# Nanobody design against an Fe2OG dioxygenase domain-containing protein from Archangiaceae

Target sequence: MAVSPRATVAERSWESLRPGTSDFLSVLDAHLGVRIPGFLPPSECAALARRVYAGRPFWISDFGGVQFTLGRAWYTHLEQDREDEYFANARTSDAVVERMLPGLQSRLCEAISTLVGAPAVKREGWCGPGVHIFPAGEWLSHNGGDVHFDNEGLSDEQCARRSRALTLVLMLQPPESGGALRLWDVTFAGTDDVSERELQSPRAEVDYQVGELLVLDSYRLHQIQPFTGTRDRISATAHAAWDESGSCWEVWF

Starting nanobody, numbered sequentially like the target: EVQLVESGGGLVRAGGSLRLSCAASLRTEDFLLGRMGWFRQDPGKEREFVAAISGSGRRRSYPDSVKGRFTISKDNARNAVYLQMNNLKPEDTAVYYCAVGKGFDWFSGGYDYWGQGTQVTVSS

The two are predicted to dock like this:
Amino acid sequence: MAVSPRATVAERSWESLRPGTSDFLSVLDAHLGVRIPGFLPPSECAALARRVYAGRPFWISDFGGVQFTLGRAWYTHLEQDREDEYFANARTSDAVVERMLPGLQSRLCEAISTLVGAPAVKREGWCGPGVHIFPAGEWLSHNGGDVHFDNEGLSDEQCARRSRALTLVLMLQPPESGGALRLWDVTFAGTDDVSERELQSPRAEVDYQVGELLVLDSYRLHQIQPFTGTRDRISATAHAAWDESGSCWEVWF
Amino acid sequence: EVQLVESGGGLVRAGGSLRLSCAASLRTEDFLLGRMGWFRQDPGKEREFVAAISGSGRRRSYPDSVKGRFTISKDNARNAVYLQMNNLKPEDTAVYYCAVGKGFDWFSGGYDYWGQGTQVTVSS
């Protein structure tokens, strides 16, 4: 079966996405995702990764201690019934991320703003962008992540309207081998349930490198693949969605 | 030591309902993150996928043959997974197995541990 245009991942250099370039959202609509090499130099990513480790006392432990974040991620709190903790600690979460990774949150908001051609700001009362730490030799390294959509941060209004939403991932430290993102030609259609037919849909894997961004439609079905070696997988993540009432994109972790 | 123990099978008339239970003795991370599923098997046939639920319990999957009639659910406090079977048909007659896996393949492979099975018989 020939692969449809939608079953591919586009590549765009960061420089090609400057003002006056093609509509990025049209590229995103035509593909499973867009990888953007050259967003940060490898040396800067290494420095950021060292600061992530220096921040170990502030890491949030999830799922019985097998994965962590710097800053608080919405999906992990939601899946562990810790929603109140997420909102109660939003200011502290942002303060920790800014202390350990100065300018990371603003840089990710600015990147989103560049890509979508509109203002992008942190969502009021939520935790801003942060970092996932997936240790080598632990559960996710061995088994991969869950197959899922990233739509759980959308408001009832945004869901009802099917507001535009995207997920931006910056690879700070890839594992030694594996750890690609698998993307399916499947989008959220009103239920989190996934059929056997849907999992057999066309798919692609993105093995993006240090300093690269990967941008996907938050409604896109995806899964982190297993990885090997001794190096932890460390990535910065921002979720974003269009907010009609404020005429801007809201950004959170 | 991993153990999966199914219960709740039995004889039921067509149109009736049954609820299967699977008690799981798993490490905390395997239960919280691992995928659990239900499979069924007629004598002399290959095992058939019936339902799966993600570790979080928020994502579920079913084949067309049971969609809308069967519901999988999960109780983290009891380390248990359930299969609610409604509007049962004679073709649902089978031995039903609970399984747990840790990969992305929800349907055919990647289940590491299996229970002993519980018989469901649906009479006309």
């Amino acid at each position: 079966m020939a692969v449809s245009p939608r079953a591919t991942v586009a590549e765009r250099s960061w420089e090609s996405l400057r003002p006056g370039t093609s509509d990025f959202l049209s590229v995103l609509d035509a593909h499973l995702g867009v990888r953007i090499p050259g967003f940060l130099p490898p040396s800067e990513c290494a420095a950021l990764a060292r600061r992530v480790y220096a921040g170990r006392p502030f890491w949030i432990s999830d799922f019985g201690g097998v994965q962590f974040t710097l800053g608080r991620a919405w999906y992990t709190h939601l899946e562990q019934d810790r929603e109140d903790e997420y909102f109660a600690n939003a200011r502290t979460s942002d303060a920790v991320v800014e202390r350990m990774l100065p300018g990371l949150q603003s840089r990710l908001c600015e990147a989103i703003s560049t890509l979508v051609g509109a203002p992008a700001v942190k969502r009021e009362g939520w935790c801003g962008p942060g970092v996932h730490i997936f240790p080598a030799g632990e559960w996710l390294s061995h088994n991969g992540g869950d197959v899922h959509f990233d739509n759980e941060g959308l408001s009832d209004e945004q869901c009802a309207r099917r507001s535009r939403a995207l997920t931006l991932v910056l690879m700070l430290q890839p594992p030694e081998s594996g750890g690609a993102l698998r993307l399916w030609d499947v989008t959220f259609a009103g239920t989190d349930d996934v059929s056997e037919r849907e999992l057999q849909s066309p798919r692609a894997e993105v093995d993006y490198q240090v300093g690269e961004l990967l941008v996907l439609d938050s409604y896109r079905l995806h899964q982190i693949q297993p990885f090997t070696g001794t190096r932890d997988r460390i990535s910065a993540t921002a979720h974003a969605a269009w907010d009609e009432s404020g005429s801007c994109w809201e950004v959170w972790f | 030591e991993v153990q999966l123990v199914e219960s709740g099978g039995g004889l039921v008339r067509a149109g009736g309902s049954l609820r299967l239970s699977c008690a799981a003795s798993l490490r905390t991370e395997d239960f919280l993150l691992g995928r659990m599923g239900w499979f069924r098997q007629d004598p002399g046939k290959e095992r058939e996928f019936v339902a799966a639920i993600s570790g979080s319990g928020r994502r579920r999957s079913y084949p067309d043959s049971v969609k809308g009639r069967f519901t999988i659910s999960k109780d983290n406090a009891r380390n248990a997974v359930y299969l609610q079977m409604n509007n049962l048909k004679p073709e649902d007659t089978a031995v039903y197995y609970c399984a747990v896996g840790k990969g992305f393949d929800w349907f055919s492979g990647g289940y590491d541990y299996w229970g002993q099975g519980t018989q469901v018989t649906v009479s006309s």

Every structure and every effect on binding described here comes from computation, not experiment.

## 1. Trp106 to Val

True or false: changing the binder's CDR3 residue Trp106 to Val boosts predicted affinity. False; it falls far below that of the parent, meaning the best design so far.

Trp106 rests against the target's Val147 and Leu199, whereas the mutant cannot be placed reliably on the target. Valine is also hydrophobic, but is probably too short to replace the broad indole ring. Trp106 stays.

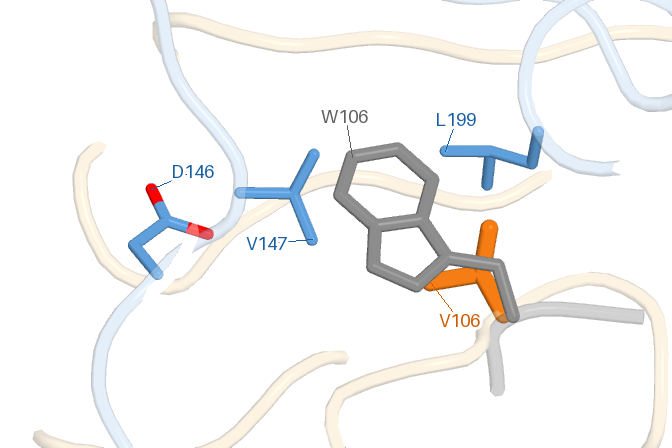
Trp106 to Val, overlaid on the parent's pose near target Asp146, Val147 and Leu199, with the old side chain gray, the new one orange and target residues blue. In every panel, a dashed line is a polar contact in that particular model; the description keeps to bonds found in a majority of the models.

## 2. Phe104 to Trp

Is Phe104 to Trp, in CDR3, an upgrade over the parent? Yes, predicted binding improves.

The phenylalanine lies against the target's Arg182, while the tryptophan meets Arg203. A larger aromatic face suits arginine's flat, charged group, which may outweigh the loss of a salt bridge between binder Asp64 and target Arg197. This mutant becomes the parent.

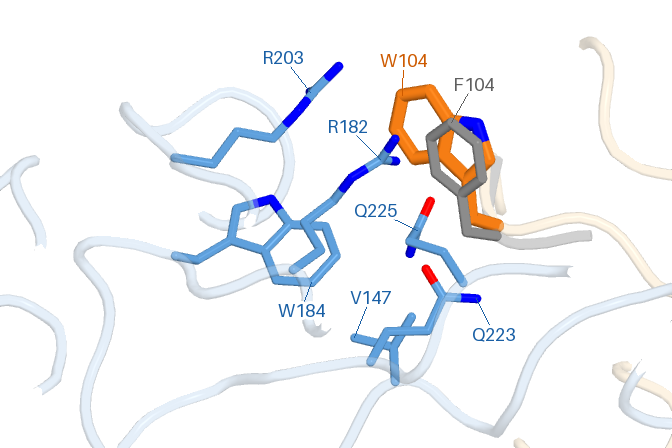
Phe104 to Trp, with target Arg182, Trp184 and Arg203.

## 3. Arg59 to Lys and Phe107 to Arg

Are Arg59 to Lys in CDR2 and Phe107 to Arg in CDR3 bad news for binding? Yes, it is predicted to suffer greatly.

In the parent, Arg59 touches target His148 and Asp192 and hydrogen-bonds to the Phe149 backbone, while Phe107 covers target Ser195, Glu196 and Leu199. The mutant has no dependable binding pose. Lysine offers fewer hydrogen-bond donors, and arginine puts a charge where a ring meets leucine, so either change could be responsible. Neither is kept.

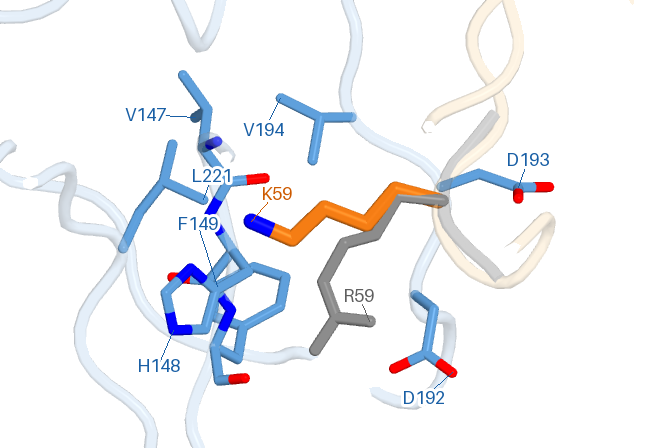
Arg59 to Lys, overlaid on the parent's pose near target His148, Phe149 and Asp192.

## 4. Leu32 to Thr and Arg35 to Gly

Do the CDR1 changes Leu32 to Thr and Arg35 to Gly leave binding unchanged? No, predicted binding drops sharply.

Leu32 makes a hydrophobic contact with the target's Phe63, and Arg35 has no consistent partner on the target. No convincing complex emerges for the mutant. The shorter, polar threonine may cover Phe63 poorly, or glycine may loosen the binder's loop. Both changes are dropped.

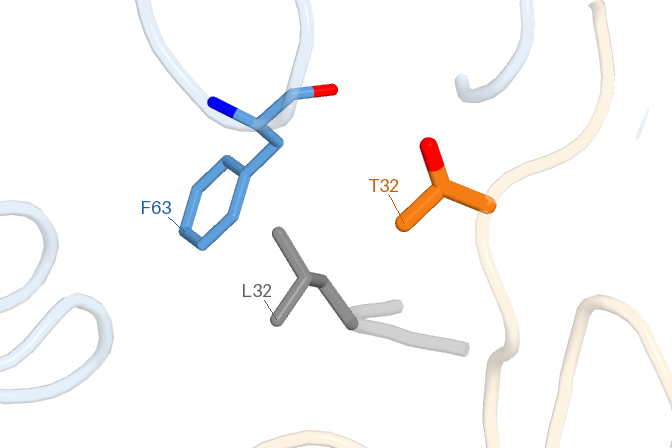
Leu32 to Thr, overlaid on the parent's pose beside target Phe63.

## 5. Arg60 to Ile and Ser61 to Leu

With Arg60 to Ile and Ser61 to Leu in CDR2, is the mutant a tighter or a looser binder? Far looser, the prediction says.

Arg60 forms a salt bridge with target Asp193 and pairs its backbone with Val194, whose backbone also hydrogen-bonds to the binder's Ser61. The mutant's position on the target is uncertain. Two greasy side chains cannot supply those side-chain bonds, a plausible cost, though their shares are unknown. The parent stands.

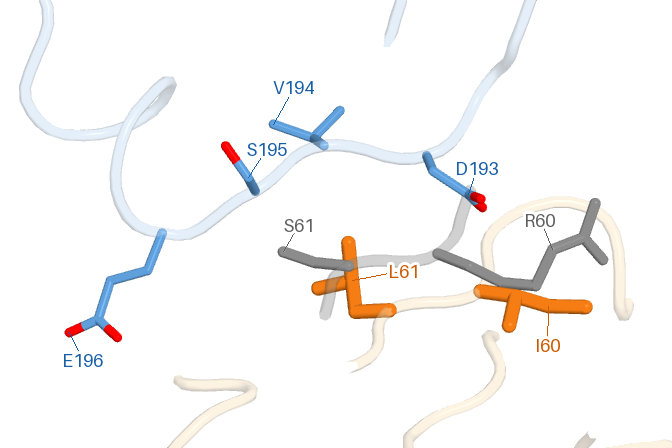
Arg60 to Ile and Ser61 to Leu, with target Asp193, Val194, Ser195 and Glu196.

## 6. Arg59 to Val and Arg60 to Lys

Does a mutant with Arg59 to Val and Arg60 to Lys, both in CDR2, bind more tightly than the parent? Yes, it is predicted to bind much more tightly.

Val59 trades arginine's contacts with target His148, Asp192 and the Phe149 backbone for hydrophobic packing against Phe149 and Val194. Lys60 lacks the Asp193 salt bridge but pairs its backbone with target Asp192 as well as Val194. The backbones of binder Gly55 and Ser56 gain hydrogen bonds to target Asp146, and binder Thr28 reaches target Gly64.

A compact valine may let CDR2 settle closer, although neither change is tested alone. This mutant becomes the parent.

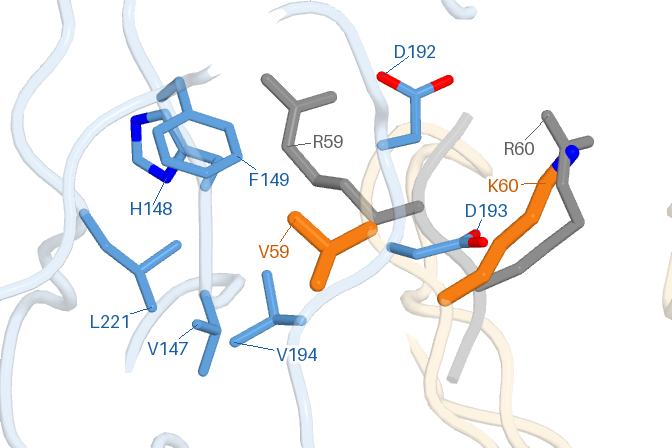
Arg59 to Val and Arg60 to Lys, with target Phe149, Asp192, Asp193 and Val194.

## 7. Glu29 to Arg and Gly103 to Ser

True or false: Glu29 to Arg in CDR1, with Gly103 to Ser in CDR3, raises affinity. False; modelled affinity falls steeply.

Glu29 lies against target Val66 and Trp139, but arginine retains only Val66. Binder position 103 merely grazes the target either way. Despite some new packing elsewhere, binder Lys102 also leaves Trp139, and Thr28 and framework Asn76 lose their target contacts. Poorer coverage of Trp139 may contribute, and the pair is discarded.

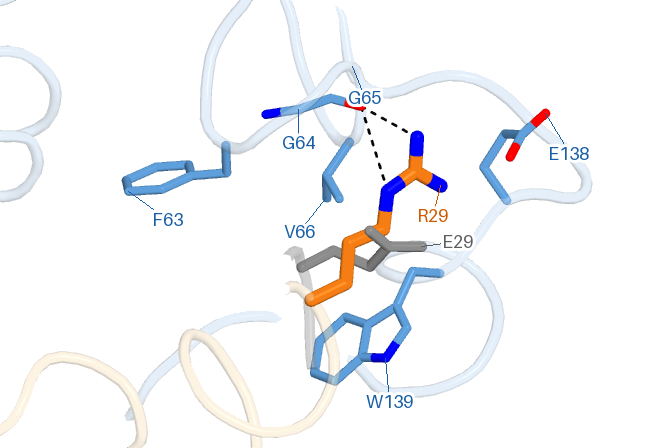
Glu29 to Arg, with target Phe63, Val66, Glu138 and Trp139.

## 8. Asp30 to Asn and Ser56 to Gly

Is Asp30 to Asn in CDR1, combined with Ser56 to Gly in CDR2, an upgrade? No, it is a large predicted downgrade.

Asp30 hydrogen-bonds to the target's Trp139, which asparagine, a weaker acceptor, only touches. Gly56 keeps the backbone bond to target Asp146 but loses serine's side-chain bond to it and the contact with Glu79. Binder Thr28, Arg58 and Phe107 also shed contacts. Either lost hydrogen bond could matter, and neither change is carried forward.

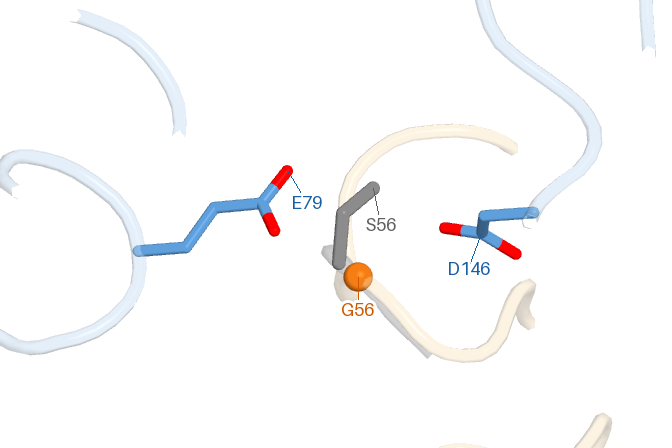
Ser56 to Gly, with target Glu79 and Asp146.

## 9. Ser54 to Ala and Lys60 to Arg

Do Ser54 to Ala and Lys60 to Arg, in CDR2, spell trouble for binding? No, predicted binding rises.

Arg60 keeps the backbone pairing with target Asp192 and Val194 and restores the salt bridge to Asp193. Alanine, like serine, only brushes target Asp146 and Val147. The salt bridge is the visible gain, but alanine may help too. With Arg60 back, Val59 looks the likelier source of mutant 6's improvement. This mutant becomes the parent.

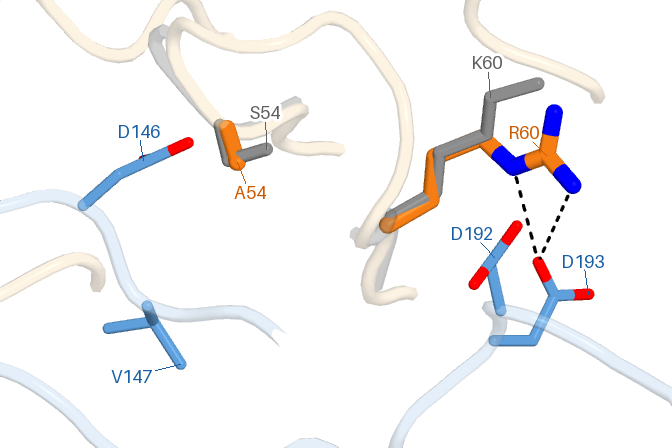
Ser54 to Ala and Lys60 to Arg, with target Asp146, Val147, Asp192 and Asp193.

## 10. Ser56 to Phe

Does Ser56 to Phe, in CDR2, leave binding as it is? No, computed binding goes down.

The ring touches more of the target, adding Phe63 and Tyr75 while lying against Glu79 and Asp146. The backbone bond to Asp146 survives, but the hydroxyl's bond is gone. Extra packing apparently does not repay placing a bulky nonpolar group beside two acids. Ser56 stays.

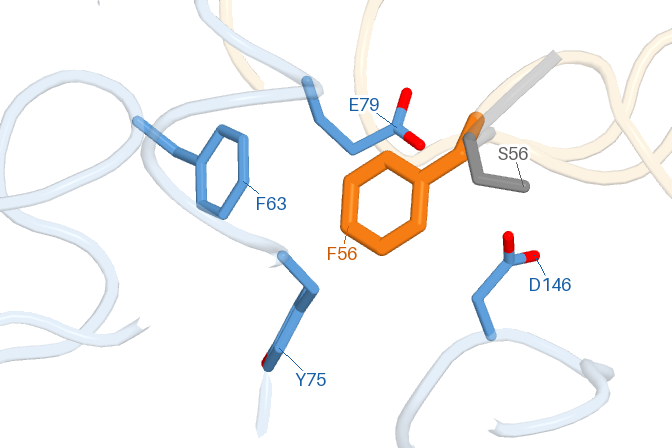
Ser56 to Phe, with target Phe63, Tyr75, Glu79 and Asp146.

## 11. Glu29 to Phe and Ala54 to Ser

Do Glu29 to Phe in CDR1 and Ala54 to Ser in CDR2 make a tighter or a looser binder? A looser one, by prediction.

Phe29 keeps glutamate's contacts with target Val66 and Trp139 and adds Gly64, while position 54 still makes only glancing contact. Binder Leu33 gains target Val66, but Leu32 loses Phe63 and Asn76 loses its bond to the Glu79 backbone. The ring may displace CDR1, or the return to serine may undo part of mutant 9's gain. Neither is kept.

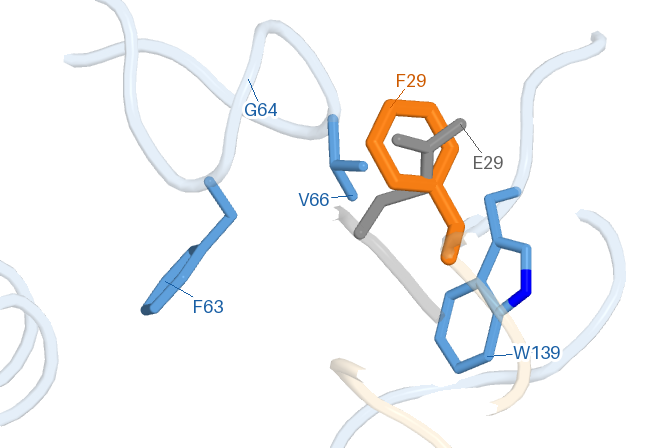
Glu29 to Phe, with target Phe63, Gly64, Val66 and Trp139.

## 12. Ser61 to Lys

Does Ser61 to Lys, in CDR2, tighten the binder's grip? No, the predicted grip is much weaker.

Serine hydrogen-bonds to the backbone of target Val194 and Glu196. Lysine instead lies along Glu196 and Leu199, without forming a salt bridge. This site seems to need a short polar side chain, which also fits the result with leucine in mutant 5. Ser61 stays.

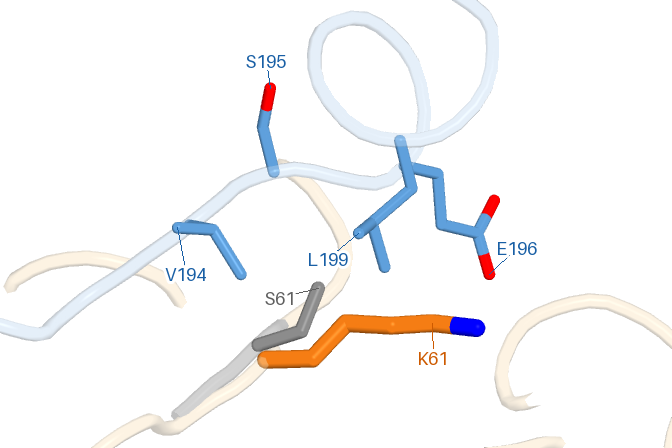
Ser61 to Lys, with target Val194, Ser195, Glu196 and Leu199.

## 13. Gly103 to Lys and Phe107 to His

True or false: the CDR3 changes Gly103 to Lys and Phe107 to His increase affinity. False; expected affinity declines.

Lys103 makes fuller contact with target Asn143 than glycine does. Phe107, however, covers target Glu196, Leu199 and Gln200, whereas histidine only skims Gln200. Binder Trp104, which lies against target Arg182 in this parent, loses that contact. The smaller, more polar ring may suit this helix poorly, though lysine could also distort the loop. The parent stands.

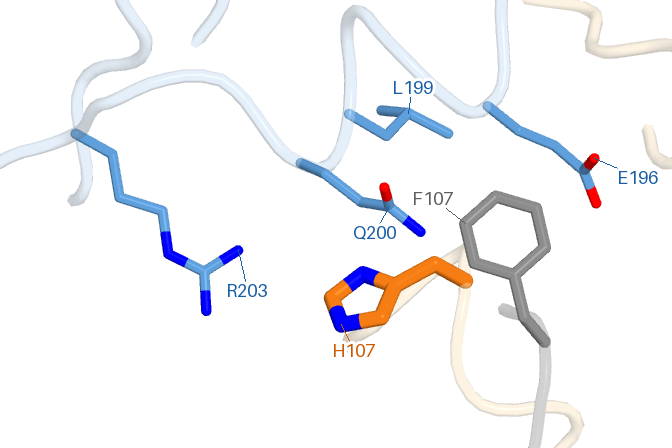
Phe107 to His, with target Glu196, Leu199, Gln200 and Arg203.

## 14. Gly55 to Thr

Is Gly55 to Thr, in CDR2, a step up from the parent? No, the prediction is a long step down.

Threonine keeps glycine's backbone bond to target Asp146 and adds both packing and a side-chain hydrogen bond there, while binder Asn76 loses its bond to target Glu79. These contacts do not explain so large a fall. The loop may need a backbone shape that glycine adopts more easily. Gly55 stays.

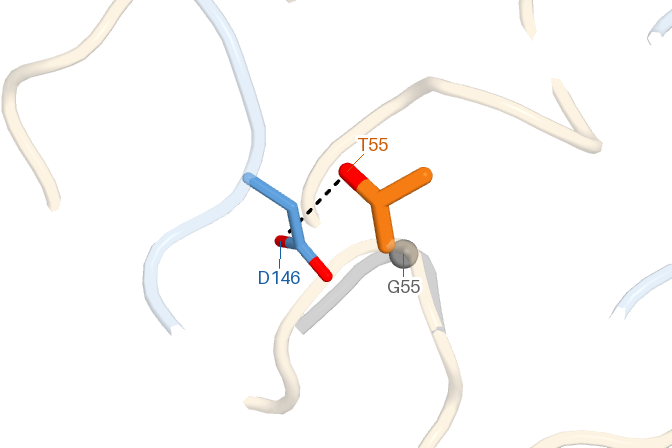
Gly55 to Thr, beside target Asp146.

## 15. Ser56 to Gly and Lys102 to Ala

Are Ser56 to Gly in CDR2 and Lys102 to Ala in CDR3 bad news for binding? No, they are roughly neutral in the prediction.

Gly56 again loses serine's contact with target Glu79 and its side-chain bond to Asp146, keeping the backbone bond. Ala102 touches target Trp139 and Asn143 as lysine does, and binder Arg58 gains a salt bridge to target Asp192.

Glycine is tolerated here, which casts suspicion on Asp30 to Asn in mutant 8, though the parents differ and compensation is possible. With no clear gain, the parent is retained.

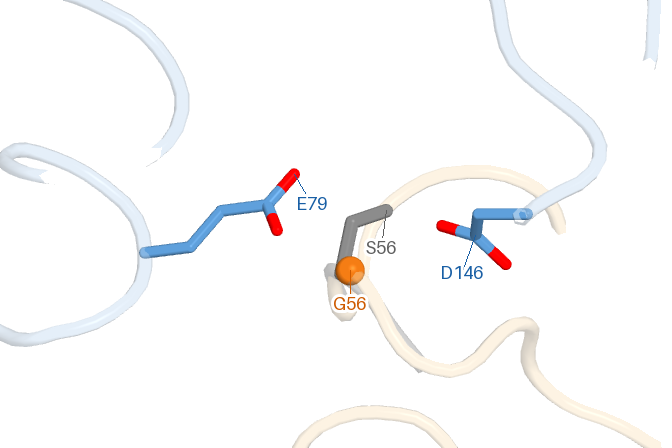
Ser56 to Gly, with target Glu79 and Asp146.

## 16. Leu33 to Tyr and Val59 to Phe

Do Leu33 to Tyr in CDR1 and Val59 to Phe in CDR2 leave binding unchanged? No, predicted binding plunges.

Leu33 nestles against target Phe63 and Trp139, and Val59 against target Phe149 and Val194. The mutant yields no trustworthy pose. Either aromatic ring may overfill a space suited to a smaller aliphatic group. Neither change is kept.

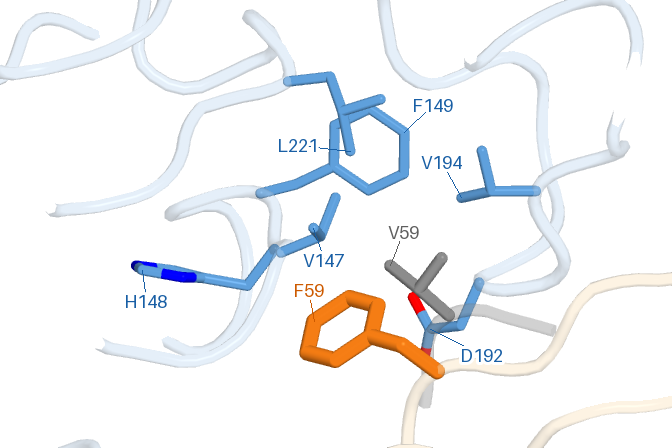
Val59 to Phe, with target His148, Phe149, Asp192 and Val194.

## The resulting design

Mutant 9 is the best overall, with a confidently modelled interface and far better predicted binding than the start. Its net changes are Ser54 to Ala, Arg59 to Val and Phe104 to Trp.

Final sequence: EVQLVESGGGLVRAGGSLRLSCAASLRTEDFLLGRMGWFRQDPGKEREFVAAIAGSGRVRSYPDSVKGRFTISKDNARNAVYLQMNNLKPEDTAVYYCAVGKGWDWFSGGYDYWGQGTQVTVSS

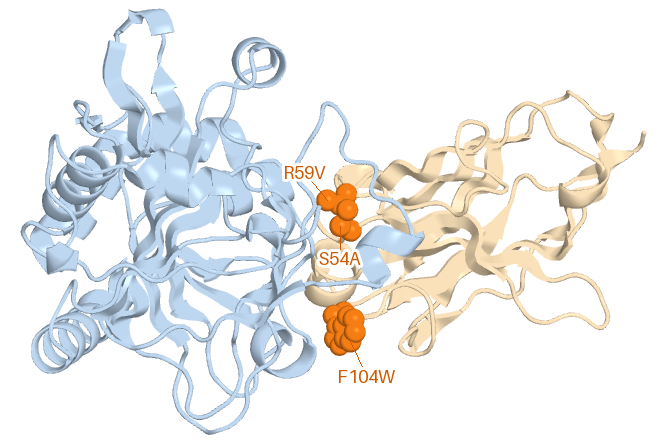
The final complex, with the target pale blue, the binder pale orange and the side chains that differ from the start as orange spheres.

## What this target wants

In CDR2, the predictions favor a compact hydrophobic residue at 59 against target Phe149 and Val194, followed by Arg60, which pairs with the target's backbone and bridges to Asp193. They favor a small hydroxyl at 61 and glycine at 55, beside target Asp146. Position 56 appears to prefer a small residue, and Ala54's own contribution is unresolved.

In CDR3, they favor large aromatics: Trp104 by the target's arginines, Trp106 against target Val147 and Leu199, and Phe107 on the helix bearing Glu196 and Gln200. The long side chain of Lys102 seems less important.

In CDR1, they favor keeping Leu32 and Leu33 against target Phe63, and Glu29 and Asp30 at target Trp139. That evidence, like the evidence for Phe107, comes only from paired changes.

The predictions argue against shrinking the CDR3 aromatics, adding bulk to the small CDR2 positions, or trading a well-placed hydrogen bond for more packing. Touching more of this target does not by itself improve predicted binding.